Student: The target is the archaeal 30S ribosomal protein S24e: MLLKQDKMKMNIIKETKNPLFARRELQLTVDAEIVPNHKDIKKSIAEKFSVEENAIKIKNILGKFGSKTFTIYANIYPSKEEKNKVELKKKREIEEEKAQNPEKVEEKTE
The starting antibody Fv is: VH: EVHLLESGGNLVQPGGSLRLSCAASGFTISKSHMSWVRQAPGKGLEWVSGVSSGSSYTDYADAVKGRFTITRDNSKNTLYLQMNSLRAEDTAIYYCAKALSFFYPLTFASWGQGTLVTVSS VL: DIQMTQSPSSLSASVGDRVTITCQASQDIMYYLAWYQQKPGKAPELRIYDASTLHTGVPSRFSGSGSGTDFTFTISSLQPEDIATYYCQQNYEFPTTFGPGTKVDIK
Where does it sit?

Tutor: It covers a helical stretch at A46 to F49, the loop from S50 to E52, and strand residues including I12, E15, K17 and R24, reaching as far as P78. Target residues have no prefix; antibody residues carry H: or L:, numbered sequentially along each chain. All structures and binding effects here come from computation rather than measurement.

Student: What does H:Y57->F do?

Tutor: It is level with the parent, the best design so far, by the score. This CDR-H2 ring still rests against A46, S50 and V51, trading E52 for E47, so the hydroxyl seems dispensable. The parent stays.

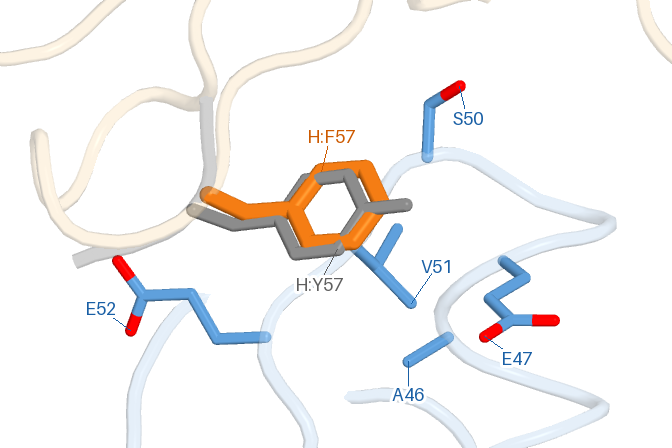
H:Y57->F, with the old side chain gray, the new one orange, and target residues A46, E47 and S50 to E52 blue. Throughout, dashed lines are the polar contacts of just the one model drawn; the text follows the consensus of the predictions, so the two can differ.

Student: And L:D50->N, in CDR-L2?

Tutor: That mutant is far inferior by the score. The aspartate only grazes K17, yet with asparagine no reliable binding position emerges. Losing a negative charge near the lysine may matter, though so faint a contact hardly explains so large a drop.

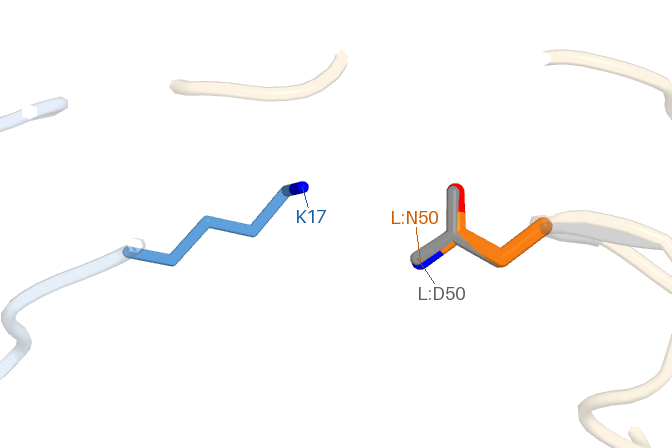
L:D50->N beside K17, overlaid on the parent's pose.

Student: How about L:Y32->W?

Tutor: By the score, it too is far inferior. The CDR-L1 tyrosine lies against I12 and hydrogen bonds to E15, whereas the mutant cannot be placed with confidence. Tryptophan lacks the hydroxyl and may be too bulky here.

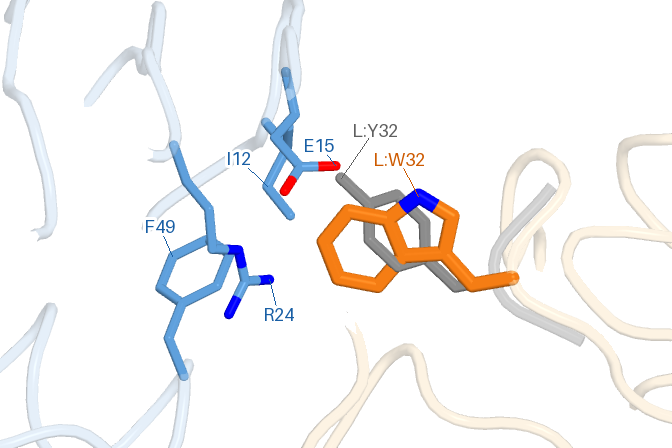
L:Y32->W among I12, E15, R24 and F49.

Student: What happens with H:Y57->R?

Tutor: It is superior by the score and becomes the parent. Arginine keeps the packing against A46, S50 and V51, leaves E52, and hydrogen bonds to the A46 backbone. A long, flexible donor plausibly suits the carbonyls near a helix end. Elsewhere, L:Y92 gains a hydrogen bond to N11.

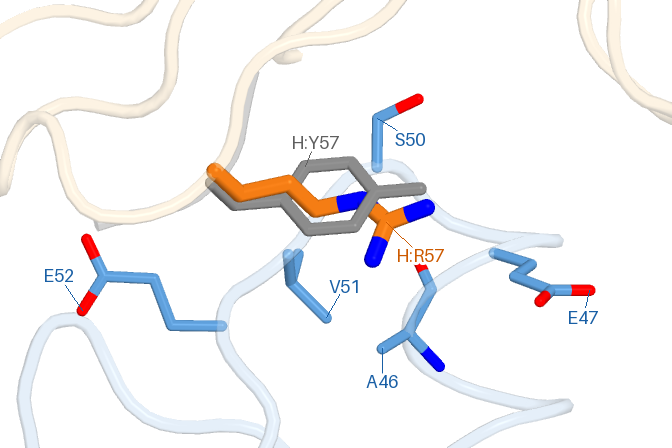
H:Y57->R with A46, E47 and S50 to E52.

Student: What about H:S56->G + H:F103->Y?

Tutor: The pair is inferior by the score. Position H:56 only brushes E52 either way. In CDR-H3, tyrosine keeps the phenylalanine's contacts with K17 and R24 but loses N18 and P19, and the bond from L:Y92 to N11 disappears. Neither replacement can be blamed alone.

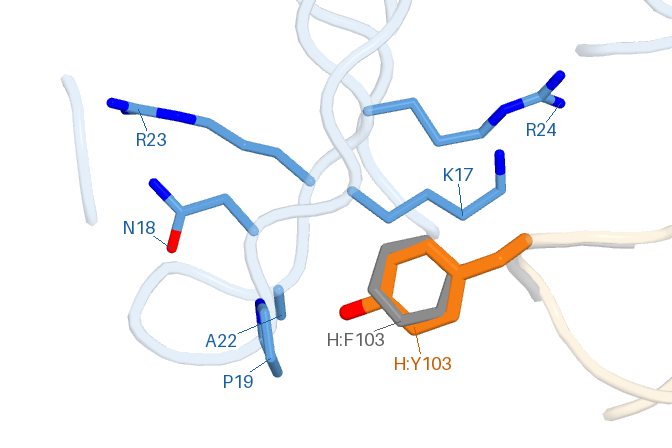
H:F103->Y beside K17 to P19 and A22 to R24.

Student: And L:Y31->F + L:D50->I?

Tutor: This mutant is also inferior by the score. In the current parent, L:D50 forms a salt bridge with K17, while L:Y31 lightly touches E15 and K17. Neither new side chain holds a steady contact, and L:Y92 again loses N11. Removing polar groups probably suits this charged patch poorly.

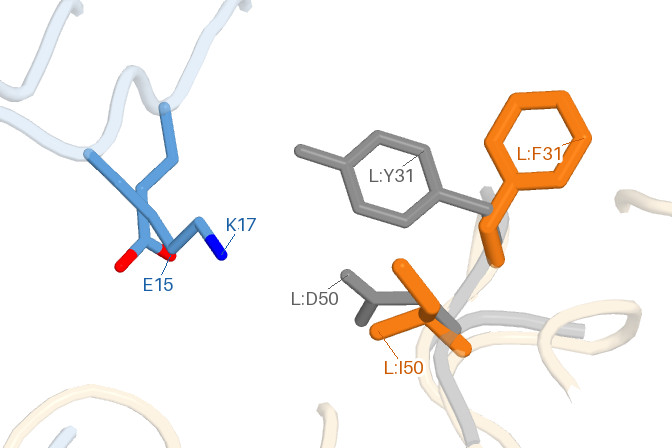
L:Y31->F + L:D50->I near E15 and K17.

Student: How does H:L106->G + L:M30->L fare?

Tutor: It is superior by the score, so both replacements join H:R57 in the parent. Leucine at L:30 lies against I12 as methionine does, and glycine in CDR-H3 gives up a faint touch on S50. Meanwhile H:H33 gains packing and a hydrogen bond with S50, and H:S53 bonds to the P78 backbone, although L:Y92 loses its bonds to N11 and K48. Less bulk may let the heavy chain settle closer, but the two effects cannot be separated.

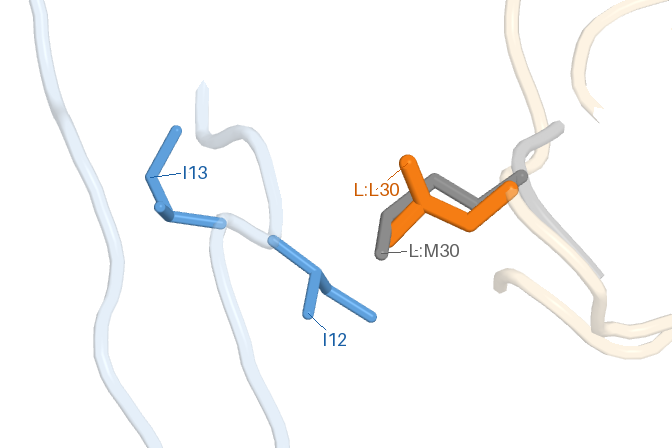
L:M30->L next to I12 and I13.

Student: What does L:D50->E give?

Tutor: A tie by the score, so the parent stays. Aspartate only skims K17 in this parent, while the longer glutamate forms a salt bridge. Taken with asparagine and isoleucine, this suggests that the negative charge matters more than its exact reach.

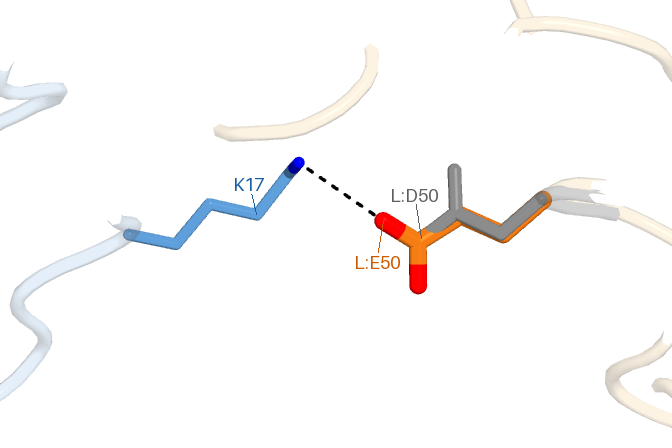
L:D50->E alongside K17.

Student: And H:R57->Y + L:L30->I?

Tutor: By the score it is about equal, and it is not kept. Isoleucine still meets I12. Tyrosine trades E47 for E52 and drops the A46 backbone bond, while H:D59 loses its bond to S50. Arginine's earlier advantage may depend on its surroundings, or isoleucine may compensate; the contacts do not settle which.

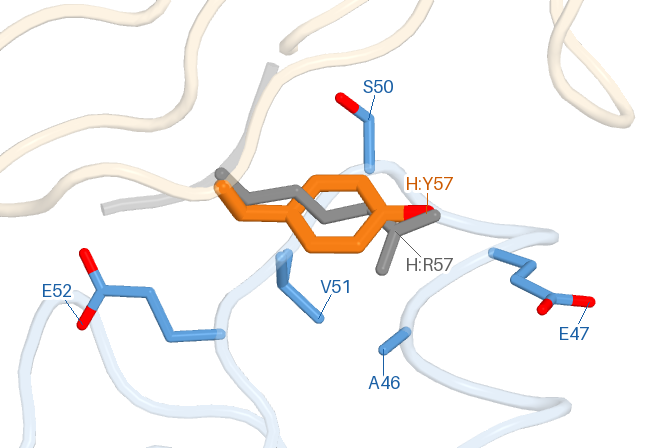
H:R57->Y against A46, E47 and S50 to E52.

Student: What comes of H:D59->T + H:F102->D?

Tutor: That combination is inferior by the score. H:F102, in CDR-H3, spreads across R23, R24, I76, Y77 and P78, but aspartate retains only P78. Threonine touches S50 without the former hydrogen bond. H:R57 swaps its A46 bond and E47 contact for a salt bridge to E53, and H:F103 picks up A22 and R23. Lost nonpolar packing is a plausible cause, though either replacement could contribute.

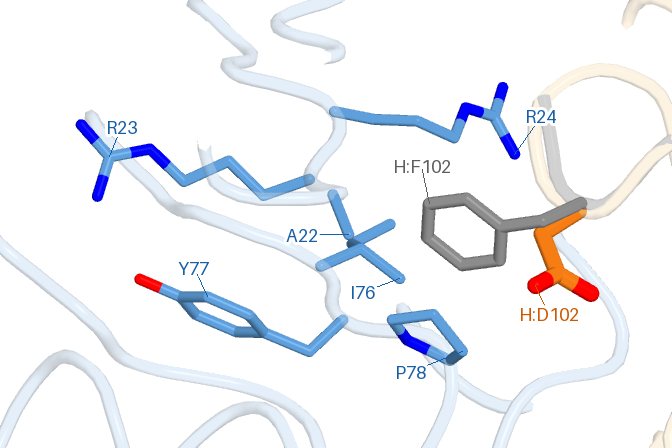
H:F102->D with A22 to R24 and I76 to P78.

Student: What about H:S53->R + H:S56->T?

Tutor: It matches the parent by the score, and both CDR-H2 serines stay. Threonine preserves the packing and hydrogen bonds with E52, as expected of another small hydroxyl residue. Arginine leans on P78 instead of bonding to its backbone.

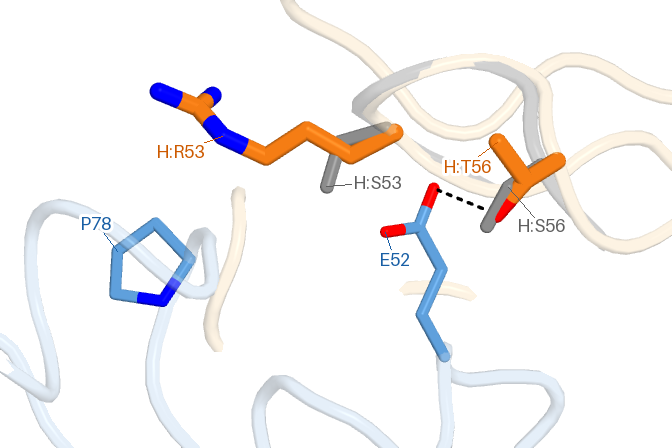
H:S53->R + H:S56->T near E52 and P78.

Student: And L:Y92->L + L:E93->T, in CDR-L3?

Tutor: By the score, the mutant is inferior. Leucine still touches I12 but loses the tyrosine's bond to that backbone and its contact with K48. Threonine touches K48 but cannot form the glutamate's salt bridge. L:L30 and L:Y32 also come away from I12, suggesting that the pair loosens this whole side of the interface.

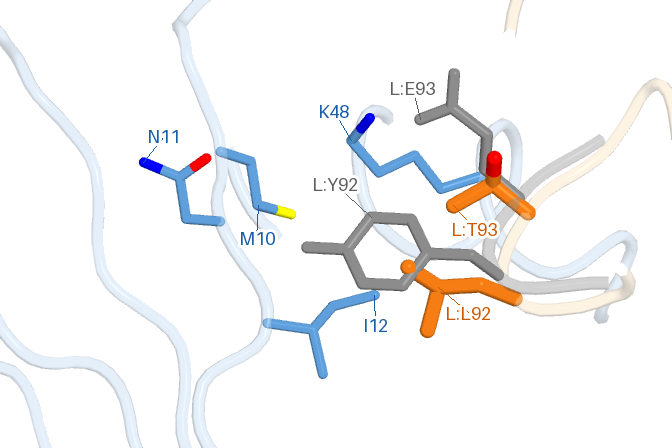
L:Y92->L + L:E93->T with M10 to I12 and K48.

Student: What does H:F103->Y do alone?

Tutor: It is level by the score and is not adopted. Again the ring keeps K17 and R24 while losing N18 and P19, so the latter two seem optional. That casts suspicion on H:S56->G in the earlier pair, although the parent differs.

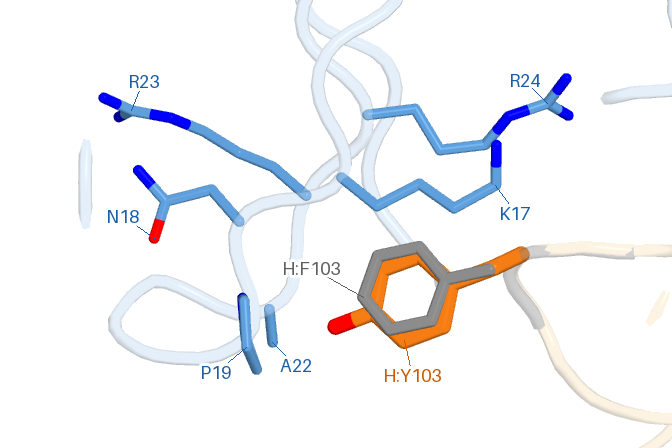
H:F103->Y among K17 to P19 and A22 to R24.

Student: And H:F102->I?

Tutor: The score is essentially unchanged, and phenylalanine stays. Isoleucine reaches only A22 and P78, while H:F103 shifts from R24 to R23. The ring's broad coverage therefore seems unnecessary; a smaller hydrophobic side chain may be enough.

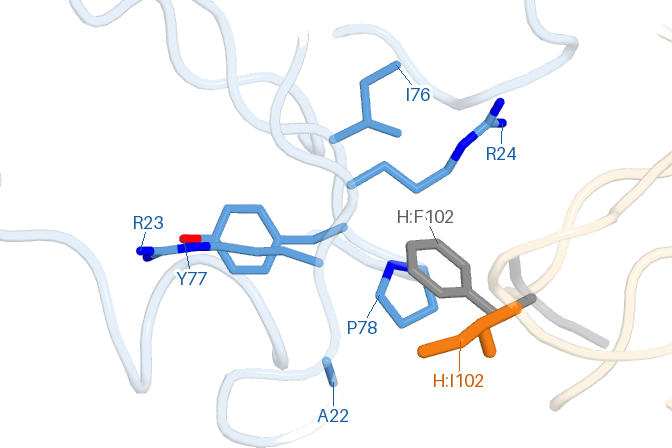
H:F102->I beside A22 to R24 and I76 to P78.

Student: How about H:S52->N?

Tutor: It ties by the score, leaving the parent in place. Serine's hydrogen bond to E52 gives way to glancing contacts with S50, V51 and E52. H:S53 loses its bond to P78, and H:S55 its bond to E52. The contacts do not explain why this costs so little.

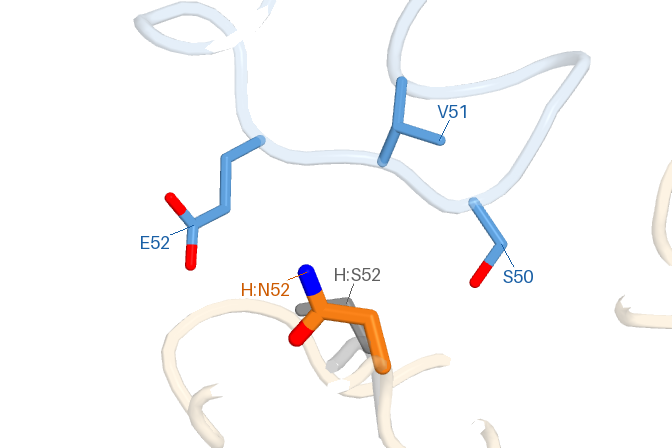
H:S52->N next to S50, V51 and E52.

Student: What happens with H:S53->G?

Tutor: By the score it is on a par with the parent, which stays. Glycine loses the P78 backbone bond and scarcely reaches that residue. H:S52, H:S55 and H:S56 each lose a hydrogen bond to E52, though H:S55 now rests against it. Perhaps water competes for these bonds, leaving them little net value.

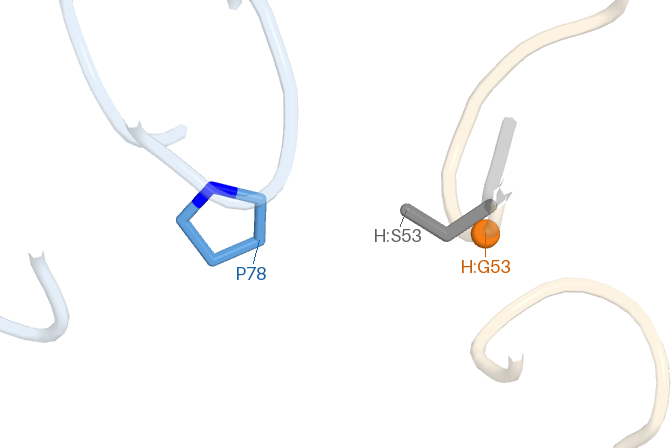
H:S53->G near P78.

Student: Which design is best overall?

Tutor: The one carrying H:Y57->R + H:L106->G + L:M30->L. It is far superior to the start by the score, and its interface is predicted with confidence: VH: EVHLLESGGNLVQPGGSLRLSCAASGFTISKSHMSWVRQAPGKGLEWVSGVSSGSSRTDYADAVKGRFTITRDNSKNTLYLQMNSLRAEDTAIYYCAKALSFFYPGTFASWGQGTLVTVSS VL: DIQMTQSPSSLSASVGDRVTITCQASQDILYYLAWYQQKPGKAPELRIYDASTLHTGVPSRFSGSGSGTDFTFTISSLQPEDIATYYCQQNYEFPTTFGPGTKVDIK

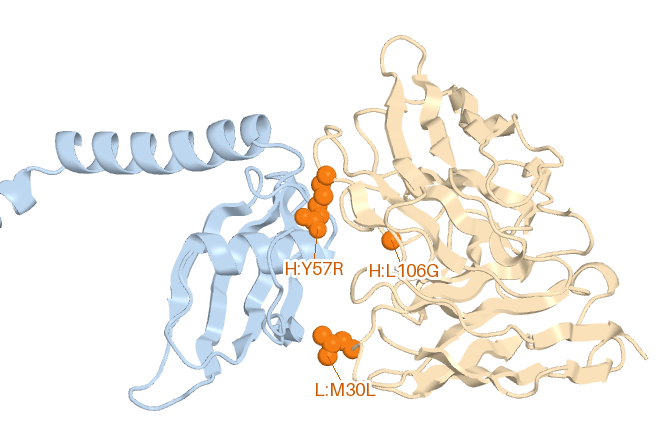
The final complex, with the target pale blue, the binder pale orange, and side chains that differ from the start as orange spheres.

Student: So what does this target want from a binder?

Tutor: On the light chain, the predictions favor tyrosine at L:32 for I12 and E15, and an acid at L:50 near K17. They also favor L:Y92 with L:E93, bonding to the I12 backbone and K48, and a hydrophobic side chain at L:30 against I12.

On the heavy chain, they favor a hydrophobic residue at H:102 by P78 and an aromatic ring at H:103 by K17 and R24. H:57 suits a large side chain along A46, S50 and V51, with arginine ahead in the direct comparison. Glycine at H:106 is favored together with L:L30, while H:52 and H:53 tolerate change.

They argue against neutralizing L:50 or putting tryptophan at L:32. On the weaker evidence of paired replacements, also avoid aspartate at H:102, glycine at H:56, and stripping the polar contacts from CDR-L3.